Target: tail tube protein of Escherichia phage Mu.

Target sequence: AGNQRQGVAFIRVNGMELESMEGASFTPSGITREEVTGSRVYGWKGKPRAAKVECKIPGGGPIGLDEIIDWENITVEFQADTGETWMLANAWQADEPKNDGGEISLVLMAKQSKRIA

Starting antibody Fv, with heavy (HC) and light (LC) chains each numbered sequentially: VH: QVQLQQSGPRLVRPSQTLSLTCAISGDSVDNLKVSWSWIRQSPSRGLEWLGRTYYRSRWENDYAVSVKSRITVNPDTSRNQFTLQLNSVTPEDTALYYCARRSNRPAEQYFAYWGQGTLVTVSS VL: QSALTQPASVSGSPGQSITISCTGTSSDIGVYNSITWYQQHPDKAPKVLLYYVNRRASGVSSRFSGSKSGNTASLTISGLQAEDQADYHCSSEASGGTYVFGGGTKLTVL

Backbone model:
């Protein structure tokens, strides 16, 4: 085993790699456009959207729920298998992380994301 | 109490491999909450982080770009230590080499424990 | 040459305040909050003073404070004392799980 995995998003929290399972997703920060309607369609409005990384990690692995709830003001690096690298500064864990069937579902959010490669 | 004890040669000739060992007491090299680094210090470049090893389901390594092509950091769980190999050294690799432990916990994310330092001279 | 730029030296008199700067890039200090300051006396390993920009490590005097603006972090030492004479190093995370240090600043207390 080396320091690189094929076919899986590469996620770091505070510089250390998570062992994320396949299916990790990334939503960059930005504006979500929603239709404004009433008696007719008036146009759209911007709804700010936080950056978000969603993944699952092994429930029996080195990182447990008791550790995750202490994650505050963390730095998240997301590298897609396609080569893009995104940074979430001042990120937080969102929702209540749960160990469900031997997997922990993890939601990490930040006000902004920045592409750094 | 965590202590890091370094060993290895102090004189290495150019083009050879620099090898250093850091023995750990008071902690385990496979401790899931920490990482194990090599850092060197020279008058011309100051402190320079070289690389690390840590355990997350498997052993992982990260290396500084400046040495990535020449460095290997290996854990040894049976001896509770980790090592540095730096290949193809030149006089510019002359430095005081430290091993260090960094915690992953939010309140302690810094290099709190350092070895005693090993001054390695690269010369003919 | 170090990845983070610090002045080579600074000096001050007892009781004064001094500030040491640490300038990086948008790919280290500009995006990471893991800015750490170490104090190093001669013949000793570095000792942490501040982490996360401005949090003091256990046992560190409140005379040491830190800040960050853009790509620059700063260490301020107020009420300068003779024992503050030492080398000071900044560090930051950088991409790919790596760390970078500044070149170090020698503080002389006059």
């Amino acid at each position: 085993a080396g320091n690189q995995r094929q076919g899986v998003a590469f996620i770091r929290v505070n510089g250390m790699e998570l062992e994320s399972m396949e299916g990790a997703s990334f939503t960059p920060s930005g504006i979500t456009r929603e239709e404004v309607t009433g008696s007719r369609v008036y146009g759209w409005k911007g709804k700010p959207r936080a950056a978000k990384v969603e993944c699952k990690i092994p429930g029996g692995g080195p990182i447990g729920l008791d550790e995750i709830i202490d994650w505050e003001n963390i730095t998240v690096e997301f590298q897609a298998d396609t080569g893009e690298t995104w940074m979430l500064a001042n990120a937080w864990q969102a929702d209540e992380p749960k160990n469900d069937g031997g997997e922990i579902s993890l939601v990490l959010m930040a006000k902004q994301s920045k592409r750094i490669a | 109490q965590v202590q890091l004890q370094q060993s290895g040669p102090r004189l290495v000739r150019p083009s050879q491999t620099l090898s250093l060992t850091c023995a750990i007491s008071g902690d385990s090299v496979d401790n899931l909450k920490v990482s194990w680094s090599w850092i060197r210090q020279s008058p011309s470049r100051g402190l320079e982080w070289l690389g690390r090893t840590y355990y997350r389901s498997r052993w992982e390594n990260d290396y500084a770009v400046s040495v990535k092509s020449r460095i290997t950091v290996n854990p040894d769980t049976s001896r509770n230590q980790f090592t540095l190999q730096l290949n193809s050294v030149t006089p510019e690799d002359t430095a005081l080499y430290y091993c260090a432990r960094r915690s992953n916990r939010p309140a302690e994310q810094y290099f709190a424990y350092w070895g005693q330092g090993t001054l390695v001279t690269v010369s003919s | 040459q170090s990845a983070l730029t610090q002045p080579a030296s600074v000096s001050g008199s007892p009781g004064q305040s001094i500030t040491i700067s640490c300038t990086g890039t948008s790919s280290d200090i500009g995006v990471y909050n893991s800015i750490t300051w170490y104090q190093q006396h001669p013949d000793k390993a570095p000792k942490v003073l501040l982490y996360y920009v401005n949090r003091r490590a256990s046992g560190v005097s409140s005379r040491f404070s830190g800040s960050k603006s853009g790509n620059t972090a700063s260490l301020t030492i107020s009420g300068l004392q003779a024992e503050d004479q030492a080398d000071y190093h900044c560090s930051s995370e950088a991409s790919g799980g790596t760390y970078v240090f500044g070149g170090g600043t020698k503080l002389t207390v006059l």

All structures here are predicted, and each effect on binding is a computed judgment of the modelled interface, not a measurement.

## Design 1: HC R56L, LC I35L

Predicted binding with HC R56L and LC I35L worsens. In the starting design, HC Arg56 in CDR-H2 lies against target Met16, Pro62 and Ile63, while LC Ile35 makes no lasting contact. The variant cannot be placed reliably, so its contacts offer no explanation. The start remains the current lead.

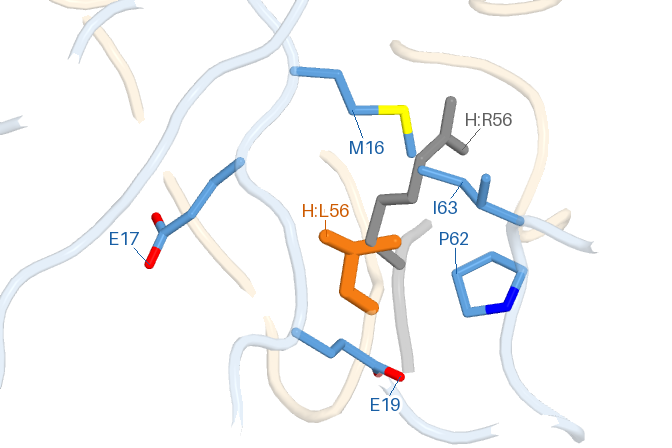
HC R56L near target Met16, Pro62 and Ile63, with the old side chain gray, the new one orange and target residues blue. The close-ups each come from a single predicted structure, whose polar contacts are dashed; the description keeps to bonds found in a majority of the models.

## Design 2: LC E93T/S95K

The computed outcome of LC E93T/S95K for target engagement is an improvement. In CDR-L3, Glu93 rests on target Asn14 and hydrogen-bonds to the Gly15 backbone; Thr93 only grazes Asn14. LC Lys95 gives up serine's faint contacts with target Glu77 and Ile116.

The benefit may come from a shift in pose. HC Arg56 and Arg105 gain salt bridges to target Glu19 and Asp66, respectively, and HC Arg52 escapes the like charge of target Arg12. This becomes the current lead.

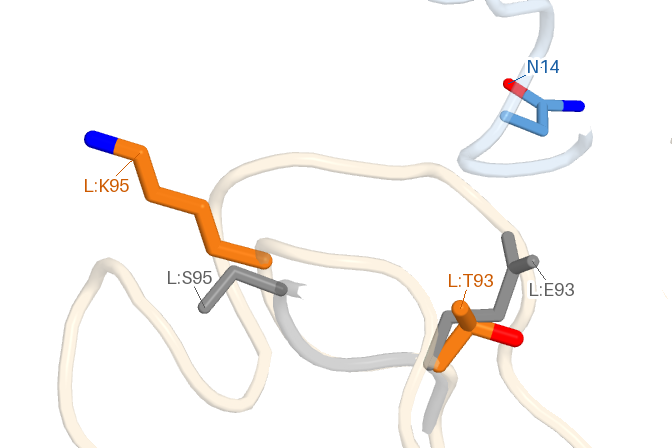
LC E93T/S95K near target Asn14, with the old binder laid onto the new pose.

## Design 3: HC R105D, LC Y52Q/R55H

Predicted effect on affinity, HC R105D with LC Y52Q/R55H: strongly detrimental. In the current lead, HC Arg105 pairs with target Asp66 and Glu67, which would probably repel aspartate. In CDR-L2, Tyr52 hydrogen-bonds to target Asn14 and the Glu72 and Asn73 backbone, and LC Arg55 pairs with target Glu72. No dependable pose emerges, and the three effects cannot be separated.

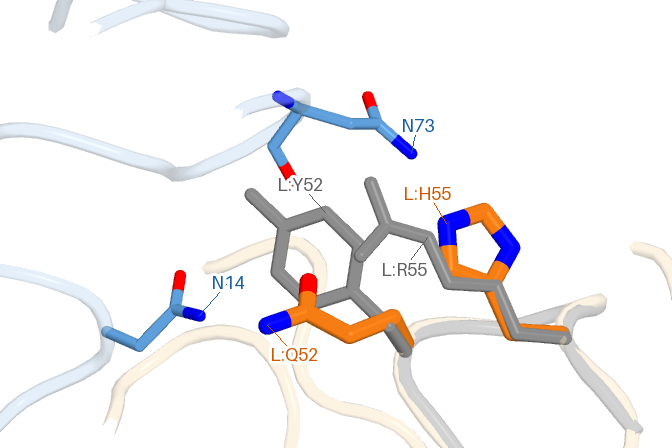
LC Y52Q/R55H near target Asn14 and Asn73, with the old binder overlaid on the new pose.

## Design 4: HC K33Y, LC K95S

With HC K33Y and LC K95S, modelled association is heavily disfavored relative to the current lead. HC Lys33 in CDR-H1 leans on target Pro62, and LC Lys95 has no stable partner. These modest contacts do not explain why the variant lacks a reliable pose.

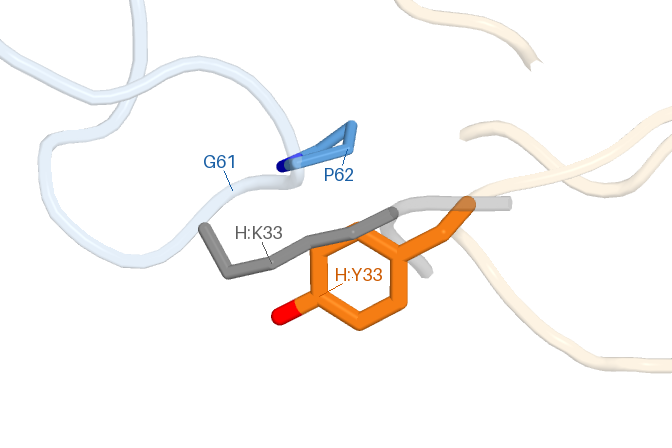
HC K33Y beside target Gly61 and Pro62.

## Design 5: HC R56K/P106K, LC V31G

Change: HC R56K/P106K with LC V31G. Predicted verdict: strongly destabilizing for binding. In the current lead, HC Pro106 in CDR-H3 sits against target Val13 and Trp71, a nonpolar patch that probably suits lysine poorly. However, HC Arg56 also pairs with target Glu19, and the LC Val31 backbone bonds to target Thr75. With no trustworthy pose, any of the changes could be responsible.

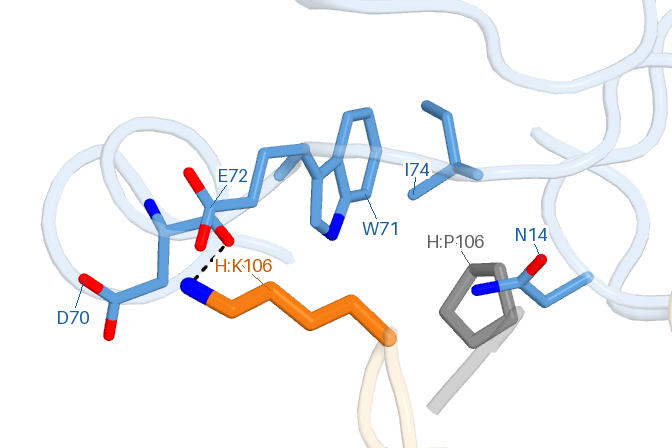
HC P106K near target Asn14, Asp70 and Trp71, with the old binder superposed on the new pose.

## Design 6: HC N104L/P106K

Binding with HC N104L/P106K is predicted to worsen sharply. HC Asn104 lies against target Met16, where leucine seems chemically reasonable, yet the variant finds no convincing placement. HC Lys106 is again suspect, though not isolated.

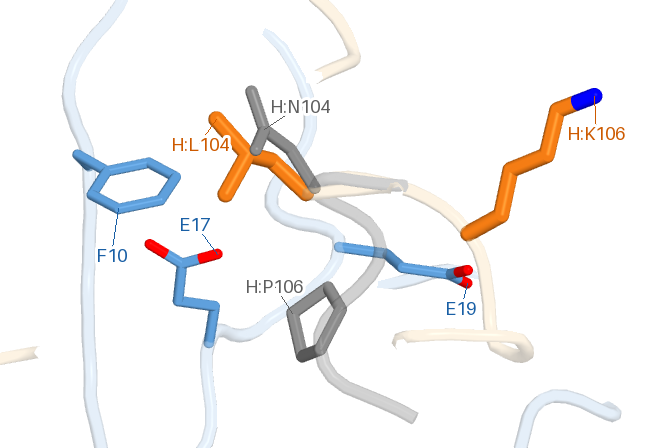
HC N104L/P106K near target Phe10, Glu17 and Glu19, with the old binder laid onto the new pose.

## Design 7: HC R102F/N104M, LC Y52L

The expected outcome of HC R102F/N104M with LC Y52L is essentially unchanged engagement. HC Phe102 settles against target Met16, which arginine only brushed, and HC Met104 keeps its position's contact there. LC Leu52 loses tyrosine's hydrogen bonds and just reaches target Asn14. Better nonpolar packing may offset the polar losses. The current lead stays.

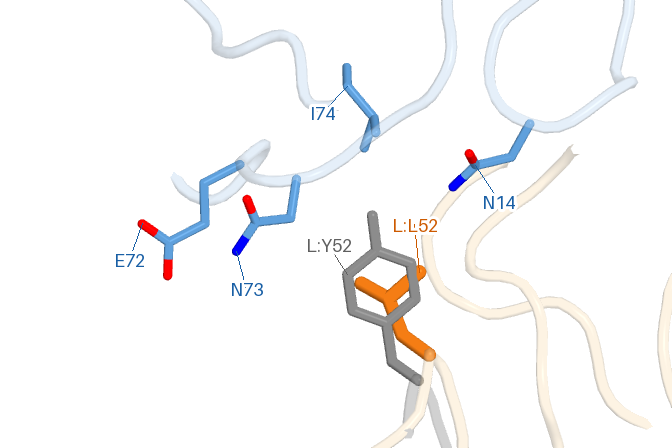
LC Y52L beside target Asn14, Glu72 and Asn73.

## Design 8: HC R56L/P106K

Computed effect on affinity, HC R56L/P106K: detrimental. The binder adopts a different pose. HC Leu56 meets target Leu65, Asn99 and Ile104 in place of arginine's partners Glu17, Glu19 and Pro62, while HC Lys106 holds no steady contact. Losing both sets of contacts plausibly undermines the previous arrangement.

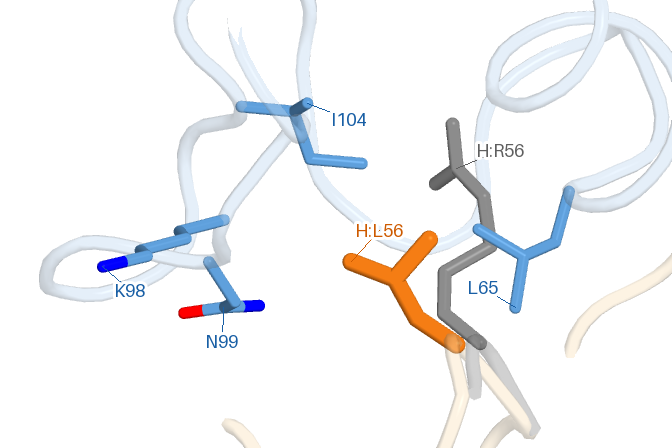
HC R56L near target Leu65, Asn99 and Ile104, with the old binder overlaid on the new pose.

## Design 9: HC R105K, LC S34Y

For the binder carrying HC R105K and LC S34Y, predicted association is strongly disfavored. Lysine keeps the charge but may not reproduce arginine's bridging of target Asp66 and Glu67. LC Ser34 in CDR-L1 skims target Asn14, where tyrosine could be too bulky. Without a reliable pose, both ideas remain conjecture.

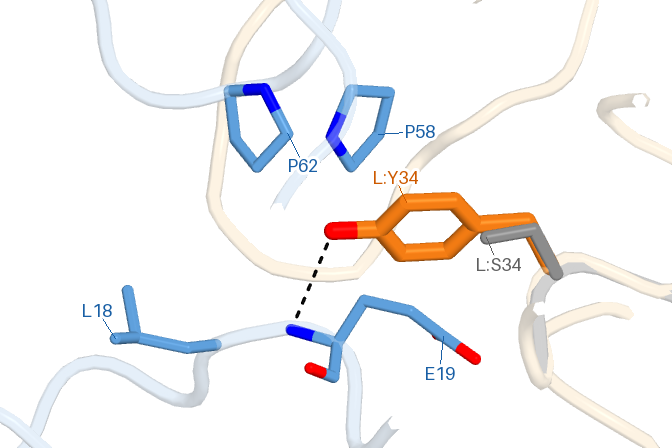
LC S34Y near target Leu18, Glu19 and Pro62, with the old binder superposed on the new pose.

## Design 10: HC P106A/Q109P, LC T98R

Change: HC P106A/Q109P with LC T98R. Computed verdict: strongly destabilizing for binding. HC Gln109 hydrogen-bonds to the target Asn14 backbone and touches Met16; proline cannot donate that bond and may distort CDR-H3. HC Pro106 is also at the interface, whereas LC Thr98 has no regular partner. The new pose is uncertain, and no single cause is established.

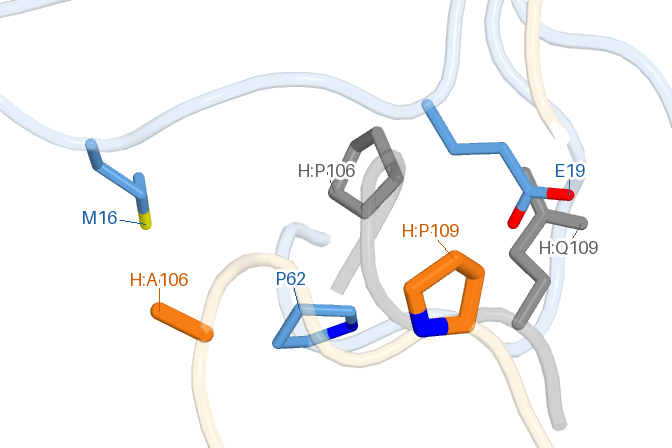
HC P106A/Q109P near target Met16, Glu19 and Pro62, with the old binder laid onto the new pose.

## Design 11: HC P106K, LC I35L/T93Y

Modelled binding with HC P106K and LC I35L/T93Y worsens greatly. The two LC positions contribute little direct contact in the current lead, and the variant has no credible pose. Every design with HC Lys106 has lost ground, suggesting a mismatch with target Val13 and Trp71, although other changes always accompany it.

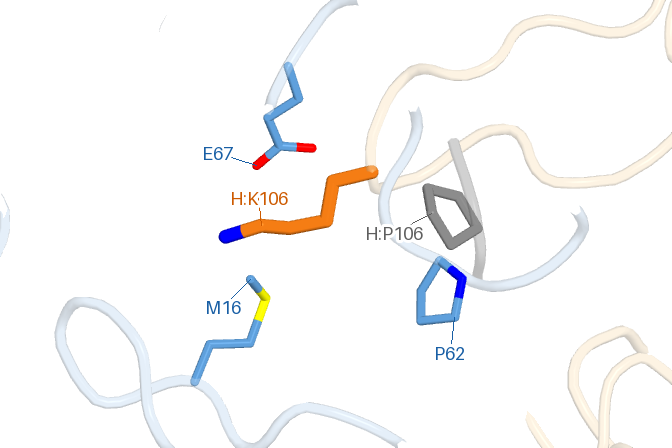
HC P106K near target Met16, Pro62 and Glu67, with the old binder overlaid on the new pose.

## Design 12: HC E60K/P106A, LC K95S

The predicted outcome of HC E60K/P106A with LC K95S is a large improvement in engagement. In CDR-H2, Lys60 forms a salt bridge with target Glu17, where glutamate had no lasting contact. HC Ala106 retains the contact with target Trp71 and the backbone hydrogen bond to Asn14, adding another to Glu67. LC Ser95 lightly touches target Glu77, Met87 and Ile116.

Charge complementarity is a plausible contributor, but no change is isolated. HC P106A and LC K95S each appeared in a losing design, so their companions seem to matter. All three changes enter the current lead.

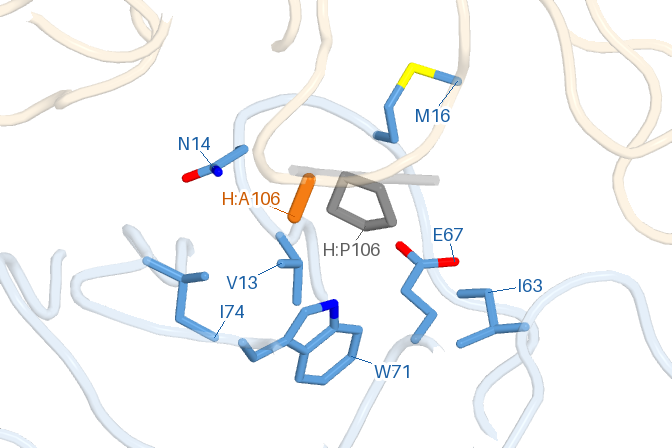
HC P106A among target Val13, Asn14, Glu67 and Trp71.

## Design 13: HC R56K/S57D

Expected effect on affinity, HC R56K/S57D: detrimental. HC Ser57 hydrogen-bonds to target Glu19; aspartate loses those bonds and brings two negative charges together, a likely penalty. HC Lys56 keeps the bond to the target Glu17 backbone but loses arginine's packing against Glu19 and Ile63.

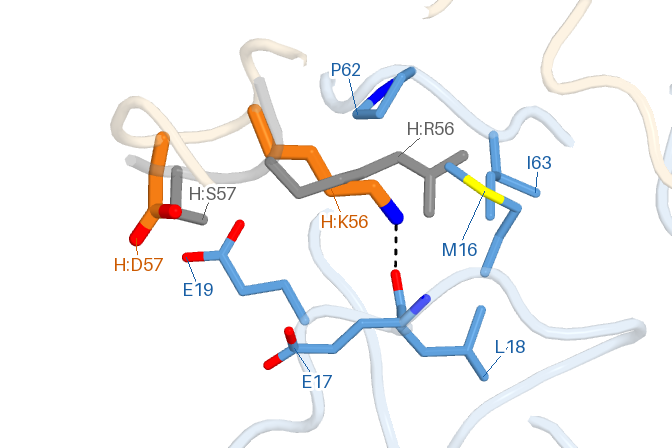
HC R56K/S57D beside target Glu17, Glu19, Pro62 and Ile63.

## Design 14: LC Y32S/S95K

With LC Y32S/S95K, computed association is disfavored relative to the current lead. LC Tyr32 in CDR-L1 covers target Asn14, Thr75 and Met87 and hydrogen-bonds to Glu77, whereas serine scarcely reaches Thr75. LC Lys95 gains packing on target Ile116, apparently too little to replace the ring.

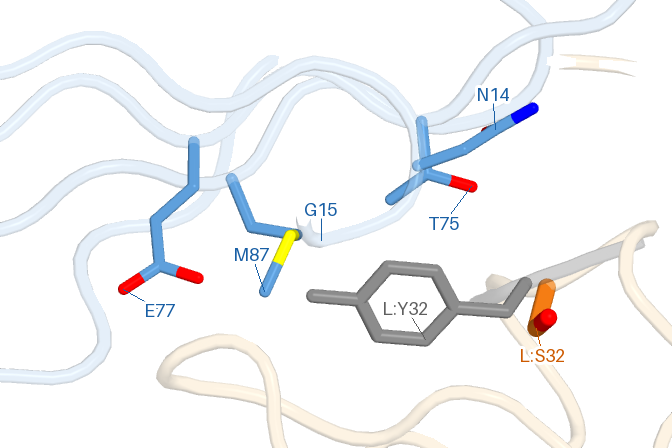
LC Y32S beside target Asn14, Thr75, Glu77 and Met87.

## Design 15: HC K33Y, LC V31G

Change: HC K33Y with LC V31G. Predicted verdict: stabilizing for binding. HC Tyr33 rests against target Pro62, which lysine only grazes in the current lead; aromatic rings often pack well on proline. LC Gly31 gives up valine's contact with target Met87 but keeps the backbone bond to Thr75. Both changes lost in earlier combinations, so the benefit may depend on context. This becomes the current lead.

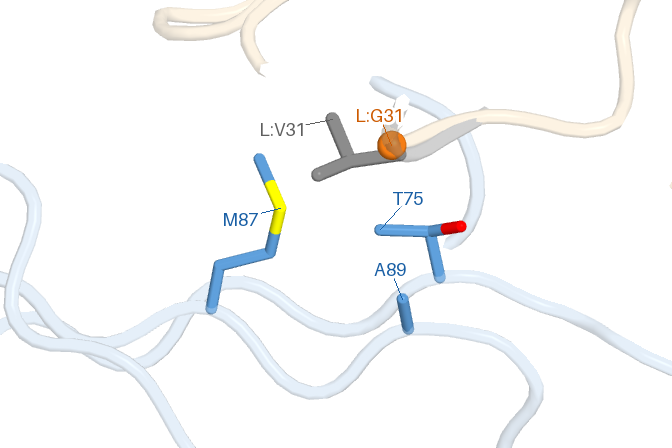
LC V31G near target Thr75, Met87 and Ala89.

## Design 16: HC R52Y, LC S26E/N33Y

Predicted binding with HC R52Y and LC S26E/N33Y holds. HC Tyr52 removes a like-charge encounter with target Arg12 but loses a bond to the Gly15 backbone. LC Glu26 turns a hydrogen bond with target Lys114 into a salt bridge, while LC Tyr33 trades hydrogen bonds to target Asn73 and Asn90 for packing on Asn73. Gains and losses appear to cancel, and the changes are not kept.

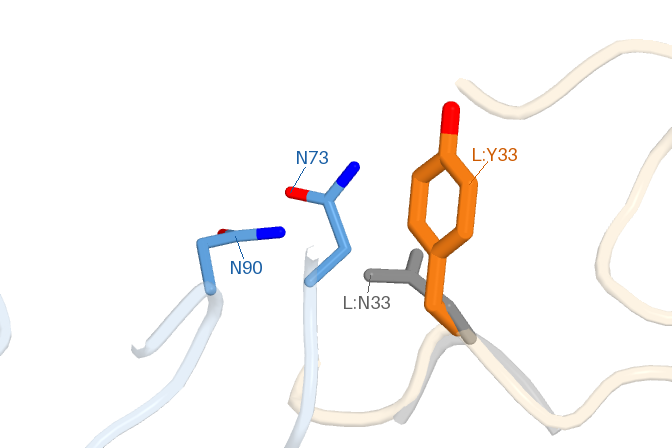
LC N33Y beside target Asn73 and Asn90.

## Final design and target preferences

Design 15 is the best overall, carrying HC K33Y/E60K/P106A and LC V31G/E93T. Its interface is confidently modelled, and its predicted binding is far better than that of the start.

Final sequence: VH: QVQLQQSGPRLVRPSQTLSLTCAISGDSVDNLYVSWSWIRQSPSRGLEWLGRTYYRSRWKNDYAVSVKSRITVNPDTSRNQFTLQLNSVTPEDTALYYCARRSNRAAEQYFAYWGQGTLVTVSS VL: QSALTQPASVSGSPGQSITISCTGTSSDIGGYNSITWYQQHPDKAPKVLLYYVNRRASGVSSRFSGSKSGNTASLTISGLQAEDQADYHCSSTASGGTYVFGGGTKLTVL

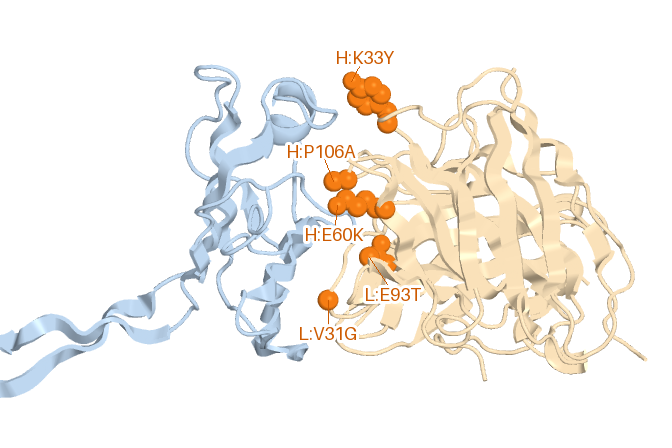
The final complex, with the target pale blue, the binder pale orange and side chains that differ from the start as orange spheres.

The predictions favor positive side chains facing the target's acids: HC Lys60 at Glu17, and HC Arg105 at Asp66 and Asp70. Beside target Glu19, they favor HC Arg56 with a neutral hydrogen-bonding partner, HC Ser57. HC position 106 suits a compact residue, alanine or proline, that fits against target Trp71 while its backbone bonds to Asn14.

Tyrosines carry much of the remaining modelled interface: HC Tyr33 on target Pro62, HC Tyr54 on Met16, LC Tyr32 across Thr75, Glu77 and Met87, and LC Tyr52 at Asn14.

Since all changes came in groups, the cautions are inferences. The predictions argue against lysine at HC 106, leucine at HC 56, acids at HC 57 or 105, and shrinking LC Tyr32, and they give no reason to treat lysine as a safe substitute for HC Arg56 or Arg105.